Editing a minibinder against a Pseudomonas DUF2300 protein

The target is a DUF2300 domain-containing protein from Pseudomonas, possibly just one domain of it. The binding site spans its N-terminal loop, an exposed loop with an adjoining strand, and a helical face rich in acidic residues.

Target sequence: MDNPVASCEALPAAQDWLQKQRRGWRQRLESEVGYNEVNTFAVCRLAFGNPYVDRERQRIYVRGVLSLQDRLDLTHEYLHLAFDAHPNGQDETYIEGLARHLLLE

The starting binder has 77 residues in three helices: NEEREYRRNHFYARIAYRRNPREFRRLVREYNRRYEELRRRYFRGEISYREYRREYRKYDREGFRLIRKLARRRRRQ

Here is the predicted structure of the unmutated complex.
Amino acid sequence: MDNPVASCEALPAAQDWLQKQRRGWRQRLESEVGYNEVNTFAVCRLAFGNPYVDRERQRIYVRGVLSLQDRLDLTHEYLHLAFDAHPNGQDETYIEGLARHLLLE
Amino acid sequence: NEEREYRRNHFYARIAYRRNPREFRRLVREYNRRYEELRRRYFRGEISYREYRREYRKYDREGFRLIRKLARRRRRQ
Repeated sequence: MDNPVASCEALPAAQDWLQKQRRGWRQRLESEVGYNEVNTFAVCRLAFGNPYVDRERQRIYVRGVLSLQDRLDLTHEYLHLAFDAHPNGQDETYIEGLARHLLLE
Repeated sequence: NEEREYRRNHFYARIAYRRNPREFRRLVREYNRRYEELRRRYFRGEISYREYRREYRKYDREGFRLIRKLARRRRRQ
């Protein structure tokens, strides 16, 4: 998609998956220091490179949602948004560890 | 800052796709194959998270350099 606001090619399946997981993680994540649940975000197709977030626009860029690794990436990036106000949000080891906990345990 | 740099690189990717879509798709397929192999090794525990991040960043630097070249090439007539 090539319109001026659409540097985001939507991934509806990934969006829906993450919104469902976010609600399911709520009780577990409310105990984490610095967690602020993020309800409003867009999940966008990553054309190339490493998954990332655009905090200004509240967008998460990932390759998809099909594989477990895709889901780990999506979870990891969501946690960056959700911990944005706390130093844990900048700690890649903490974020990856928590993401793996949420998905694999 | 790293986030600003990454946004700039993805801006160039959009330009590269507009100007040279077939070559851009070819680069994406080539590098996505490499990324998937690297991700598989990480997920299976064959490499550490630190090693995975280092190699991923290397592929990013190489790939975005090629993408910026595509963004600068004139369209075929």

Its first helix lies against target Tyr52, its second and third surround target Phe48, and the region around their connecting turn meets target Leu68, Glu92 and Glu96. All structures and binding changes here come from computer prediction, not measurement. Each round edits the template, meaning the best design so far, and is compared with it.

Round 1 makes Tyr49→Lys and Asp60→Arg, and predicted affinity falls sharply. In the template, binder Tyr49 packs against target Glu92 and Glu96 and hydrogen-bonds to Glu92, while binder Asp60 rests on target Gly49. The variant has no reliable docked position, so its contacts cannot be read. Lysine might seem a natural partner for glutamates, but it gives up a broad ring surface. Either edit could be responsible.

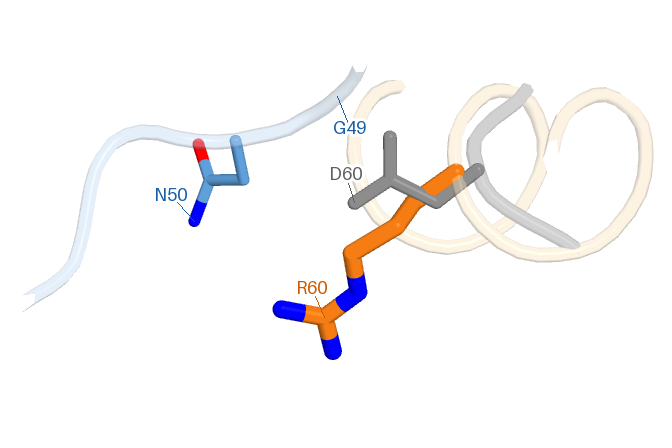
Asp60→Arg near target Gly49 and Asn50, with the variant overlaid on the earlier pose, the old side chain gray, the new one orange and target residues blue. The close-ups each come from a single predicted structure, whose polar contacts are dashed; the text counts only contacts that most of the models share.

Round 2 combines Val28→Ile, Asn32→Glu and Tyr56→Leu, and the variant underperforms in silico. The original residues touch target Phe48, Arg63 and Asn50, respectively. Glutamate could in principle pair with Arg63, but the model finds no convincing complex, and the three effects cannot be separated.

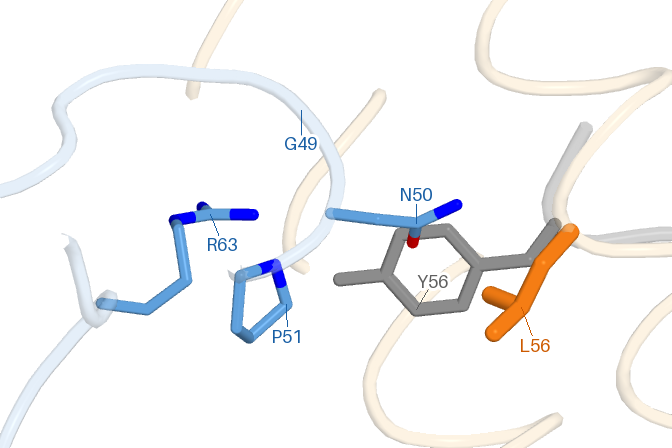
Tyr56→Leu beside target Gly49, Asn50, Pro51 and Arg63.

Round 3 brings Asn32→Asp, Tyr42→Phe and Asp60→Trp, which together are predicted to diminish binding. Again the placement is uncertain. The edits put a charge at the contact with target Arg63, remove the hydroxyl that bonds to target Glu96, and set a bulky ring beside target Gly49. Lost hydrogen bonding and crowding are both plausible costs.

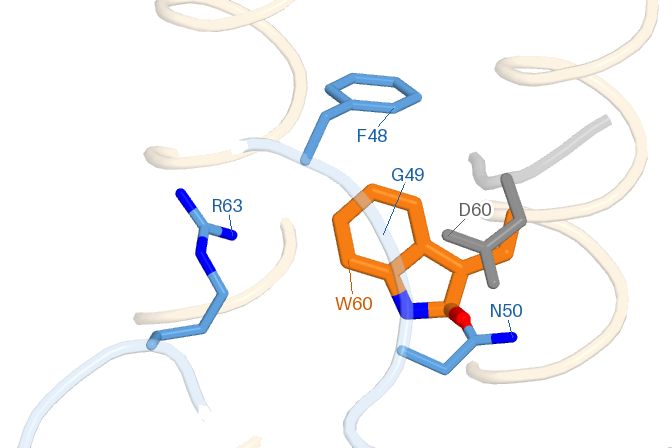
Asp60→Trp near target Phe48, Gly49, Asn50 and Arg63.

In round 4, Tyr6→Leu, His10→Ser and Tyr31→Phe are expected to hurt. Binder Tyr6 and His10 both lean on target Tyr52, and binder Tyr31 on target Phe48. Shrinking both neighbors of Tyr52 may leave it poorly covered, though without a dependable pose this remains a guess.

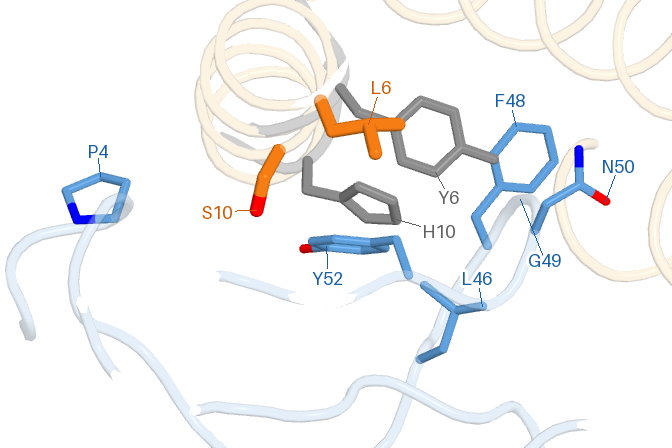
His10→Ser and Tyr6→Leu with target Leu46, Asn50 and Tyr52 among the surrounding residues.

Round 5 tests Tyr42→Phe alone, and predicted affinity drops steeply. Binder Tyr42 both packs against and hydrogen-bonds to target Glu96. Phenylalanine lacks only the hydroxyl, yet the binder no longer docks with any certainty. That suggests the hydrogen bond is an important anchor, and that this edit may have contributed in round 3.

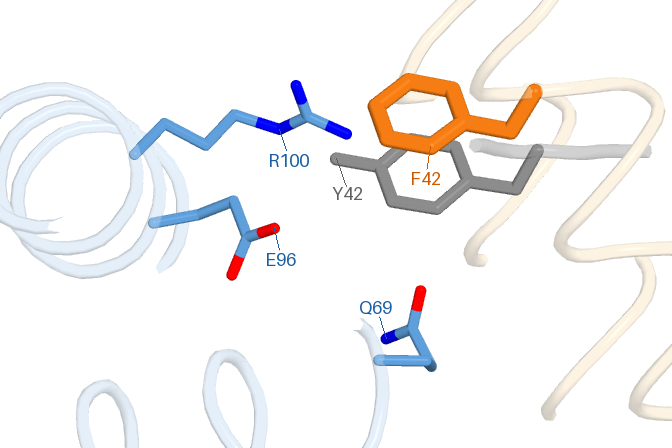
Tyr42→Phe near target Gln69, Glu96 and Arg100.

Round 6 pairs Arg14→Glu with Phe43→Trp, and predicted affinity rises. Binder Arg14 only grazed target Ser7, whereas the glutamate packs against target Ala6 and Ser7 and hydrogen-bonds to both the side chain and backbone of Ser7. A carboxylate is a good acceptor for such hydroxyl and amide groups. Binder Trp43 keeps the contact with target Leu68, and binder Glu3 gains packing on target Val53, Asp54 and Arg55. The new bonds are an appealing explanation, but neither edit is isolated. Both enter the template.

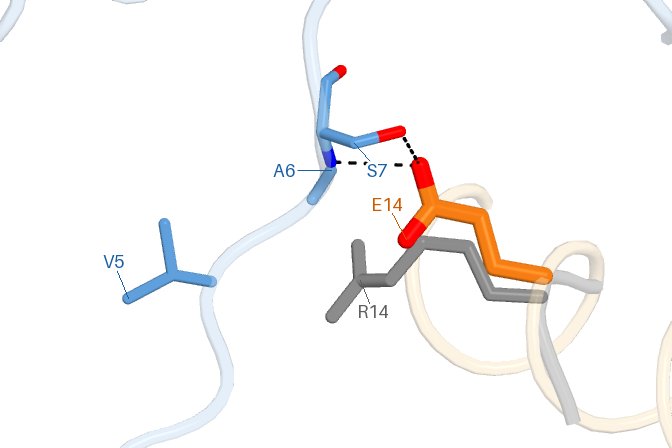
Arg14→Glu beside target Val5, Ala6 and Ser7.

Round 7 introduces Asp60→Asn and Phe64→His, a combination predicted to boost binding. Binder Asp60 was bonding to the backbone of target Asn50. Asparagine, which can donate as well as accept hydrogen bonds, bonds to the Asn50 side chain and packs against it. Binder His64 retains target Phe48 but lets go of Gly49. Farther off, binder Trp43 picks up target Gln69, Leu72 and Arg100, while binder Arg39 loses its salt bridge to target Asp73. The gain may therefore be spread across the interface. Both edits are kept.

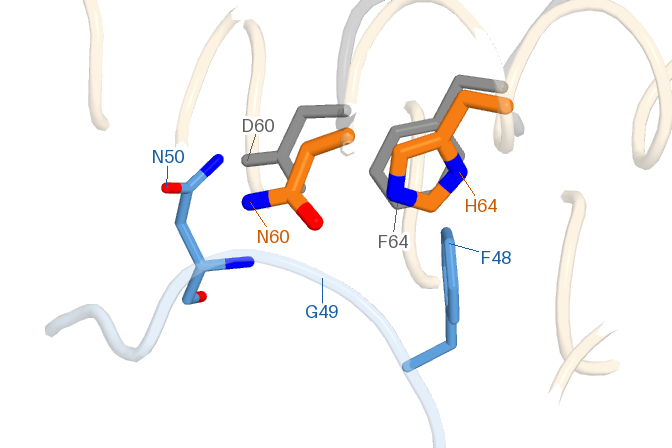
Asp60→Asn and Phe64→His along target Phe48, Gly49 and Asn50.

Round 8 makes Tyr35→Gln, and the variant badly underperforms in silico. Binder Tyr35 packs against target Phe48 and Arg63, and a flat aromatic ring suits both a phenyl and a guanidinium group. Flexible, polar glutamine probably cannot supply that surface, and no trustworthy complex emerges.

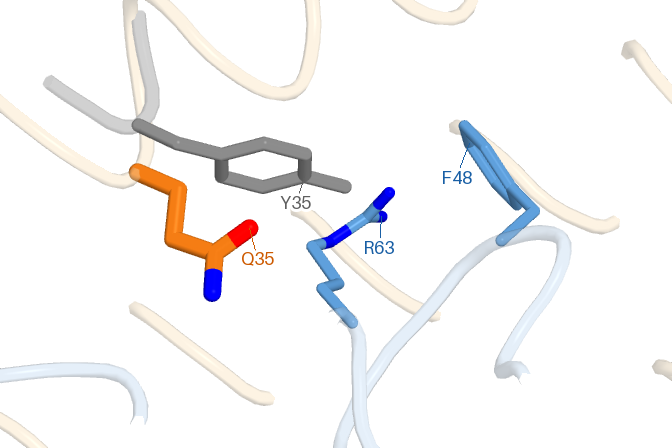
Tyr35→Gln near target Phe48 and Arg63.

With Tyr31→Val, Arg39→Gln and Tyr42→Arg in round 9, predicted affinity falls. The new contacts look attractive: binder Arg42 forms salt bridges with target Asp73 and Glu96, Gln39 bonds to target Asp73, and Val31 still touches target Phe48. However, binder Tyr35 leaves Phe48, and Trp43 loses its bond to target Gln69 and its packing on Arg100. The added charge pairs apparently fail to repay the disturbed aromatic contacts.

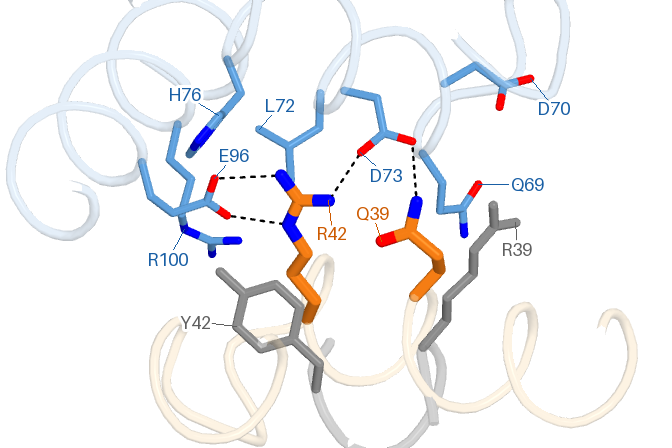
Tyr42→Arg and Arg39→Gln facing target Gln69, Asp73, Glu96 and Arg100.

Round 10 tries Phe11→Val, which is expected to help. The phenylalanine touched only target Pro4, but the smaller valine reaches Pro4, Val5 and Ala6. A compact hydrophobic side chain seems to let the target's N-terminal loop settle closer to the first helix. Val11 joins the template.

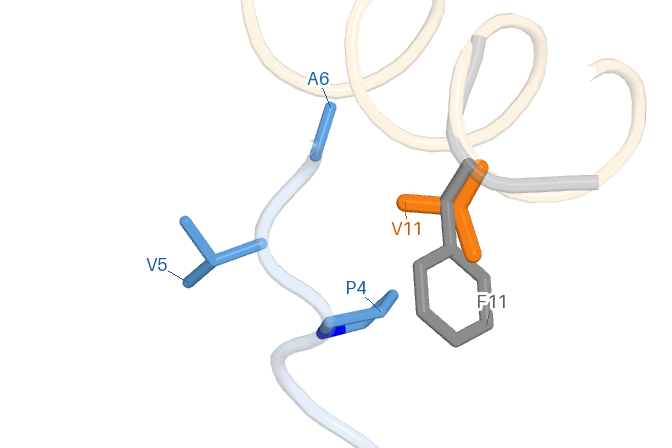
Phe11→Val against target Pro4, Val5 and Ala6.

Round 11 combines Tyr49→Phe, Arg53→His and Tyr56→Ala, and the result outperforms the template in silico. Binder Phe49 gives up the hydrogen bond to target Glu92 but packs across Glu92, Thr93 and Glu96. Binder His53 still touches Glu92, without the former salt bridge. Binder Ala56 trades the tyrosine's contacts with target Gly49 and Pro51 for a backbone hydrogen bond to Asn50, and binder Tyr31 and Asn60 also gain bonds to Asn50. Removing bulk may let this loop fit more closely, although the credit is shared. All three carry forward.

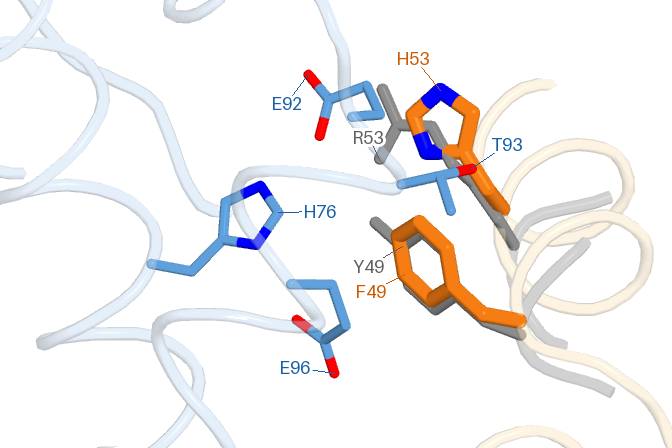
Tyr49→Phe and Arg53→His near target His76, Glu92, Thr93 and Glu96.

Round 12 makes His10→Asn, Tyr31→Phe and Arg57→His, and predicted affinity falls a long way. Binder Asn10 preserves the hydrogen bond to target Tyr52 but loses the histidine's packing on Leu46 and Tyr61. Binder Phe31 keeps target Phe48 while losing Gly49 and the bond to Asn50. Position 57 hardly meets the target either way, so positions 10 and 31 are the likelier sources of the loss.

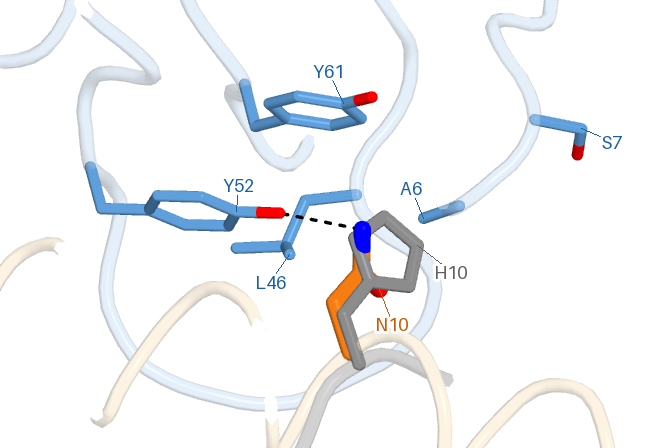
His10→Asn among target Ala6, Ser7, Leu46, Tyr52 and Tyr61.

Round 13 tests Tyr6→Ala, and predicted affinity is essentially unchanged. Alanine still touches target Tyr52, so the large ring appears dispensable here. The template keeps its tyrosine.

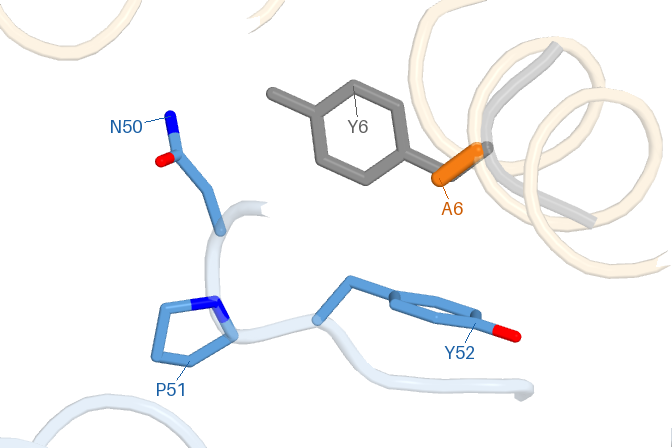
Tyr6→Ala beside target Asn50, Pro51 and Tyr52.

In round 14, Tyr6→Phe and Tyr31→Glu are predicted to diminish binding severely. Binder Phe6 keeps target Tyr52 and adds Asn50. Binder Glu31 gains a salt bridge to target Arg63 and a bond to the Gly49 backbone, but the bonds from binder positions 31, 56 and 60 to target Asn50 disappear. Since position 6 tolerates even alanine, the charge placed beside Phe48 is the stronger suspect.

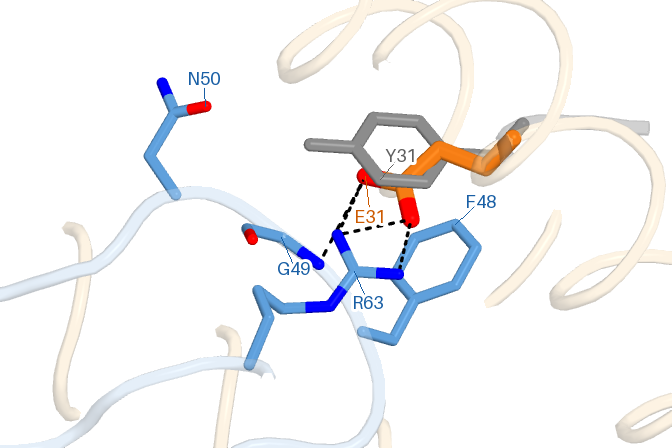
Tyr31→Glu near target Phe48, Gly49, Asn50 and Arg63.

Round 15 makes Phe49→Arg, which is expected to hurt a great deal. The arginine touches only target Glu96, losing Glu92 and Thr93 without forming a salt bridge, and binder His53 also loses Glu92. Despite its acidity, this patch seems to favor a ring lying across it, which is consistent with the lysine variant in round 1.

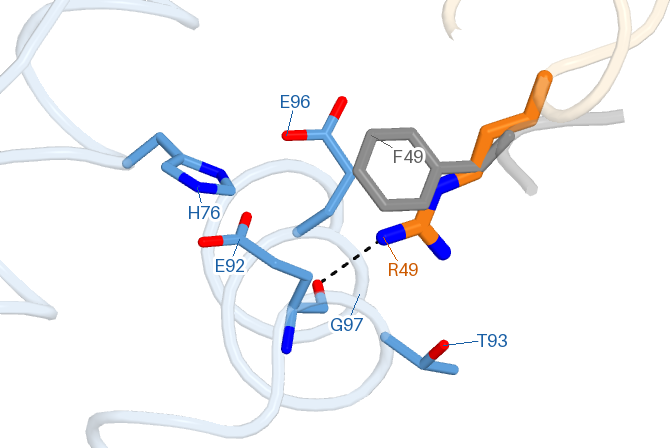
Phe49→Arg facing target His76, Glu92, Thr93 and Glu96.

Round 16 brings Tyr6→Ala, Ile15→Leu and Asn32→Asp, and predicted affinity rises. Binder Asp32 turns a hydrogen bond with target Arg63 into a salt bridge, Ala6 still touches target Tyr52, and Leu15 has no persistent target contact. Binder Phe24 gains target Ala47 and Tyr59 gains Phe48 and Gly49, while Tyr31 loses Gly49 and Asn50. Because Tyr6→Ala was neutral alone, the salt bridge is a plausible contributor. Still, Asp32 also appeared in the unfavorable round 3 combination, and an indirect effect of Leu15 is possible. All three edits are kept.

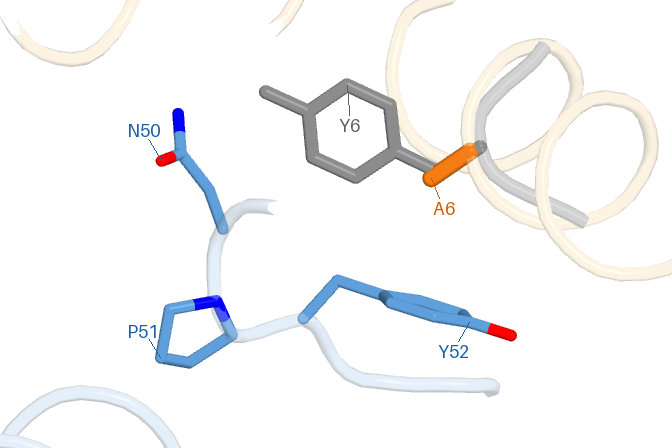
Tyr6→Ala next to target Asn50, Pro51 and Tyr52.

That design is the overall best, with a confidently modelled interface and predicted binding far above the start. It accumulates the edits from rounds 6, 7, 10, 11 and 16.

Final sequence: NEEREARRNHVYAELAYRRNPREFRRLVREYDRRYEELRRRYWRGEISFREYHREARKYNREGHRLIRKLARRRRRQ

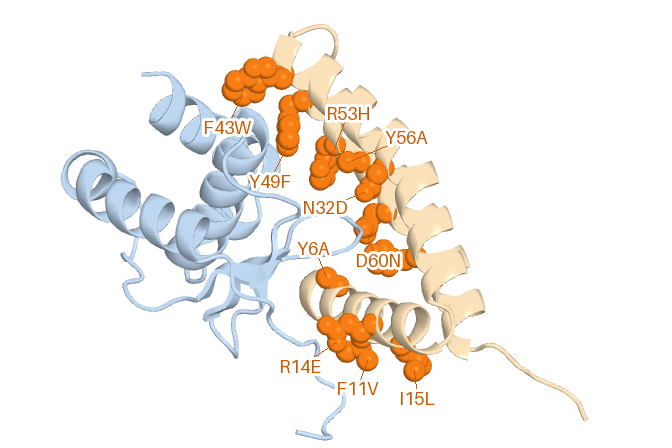
The final complex, with the target pale blue, the binder pale orange and side chains that differ from the start as orange spheres.

For this target, the predictions favor surrounding its Phe48 with hydrophobic and aromatic binder residues, including Leu27, Val28, Tyr31, Tyr59, His64 and Ile67. Every variant replacing Tyr31 fares worse, though always alongside other edits. Binder Tyr35 is also worth keeping, given round 8, even though it shows no direct contact in the final model. Next to target Asn50, the favored pairing is a small Ala56 with a neutral, polar Asn60, and target Arg63 is met by Asp32.

On the acidic helical face, the predictions favor a hydroxyl-bearing Tyr42 for target Glu96, an aromatic ring at binder position 49, and Trp43 over target Leu68 and Leu72, with Arg39 pairing with target Asp70 and Asp73. On the binder's first helix they favor His10 by target Tyr52, a compact Val11 against the N-terminal loop and an acceptor, Glu14, for target Ser7, while position 6 can be small. The main thing they argue against is trading an interface ring for a charged side chain simply because an opposite charge lies nearby.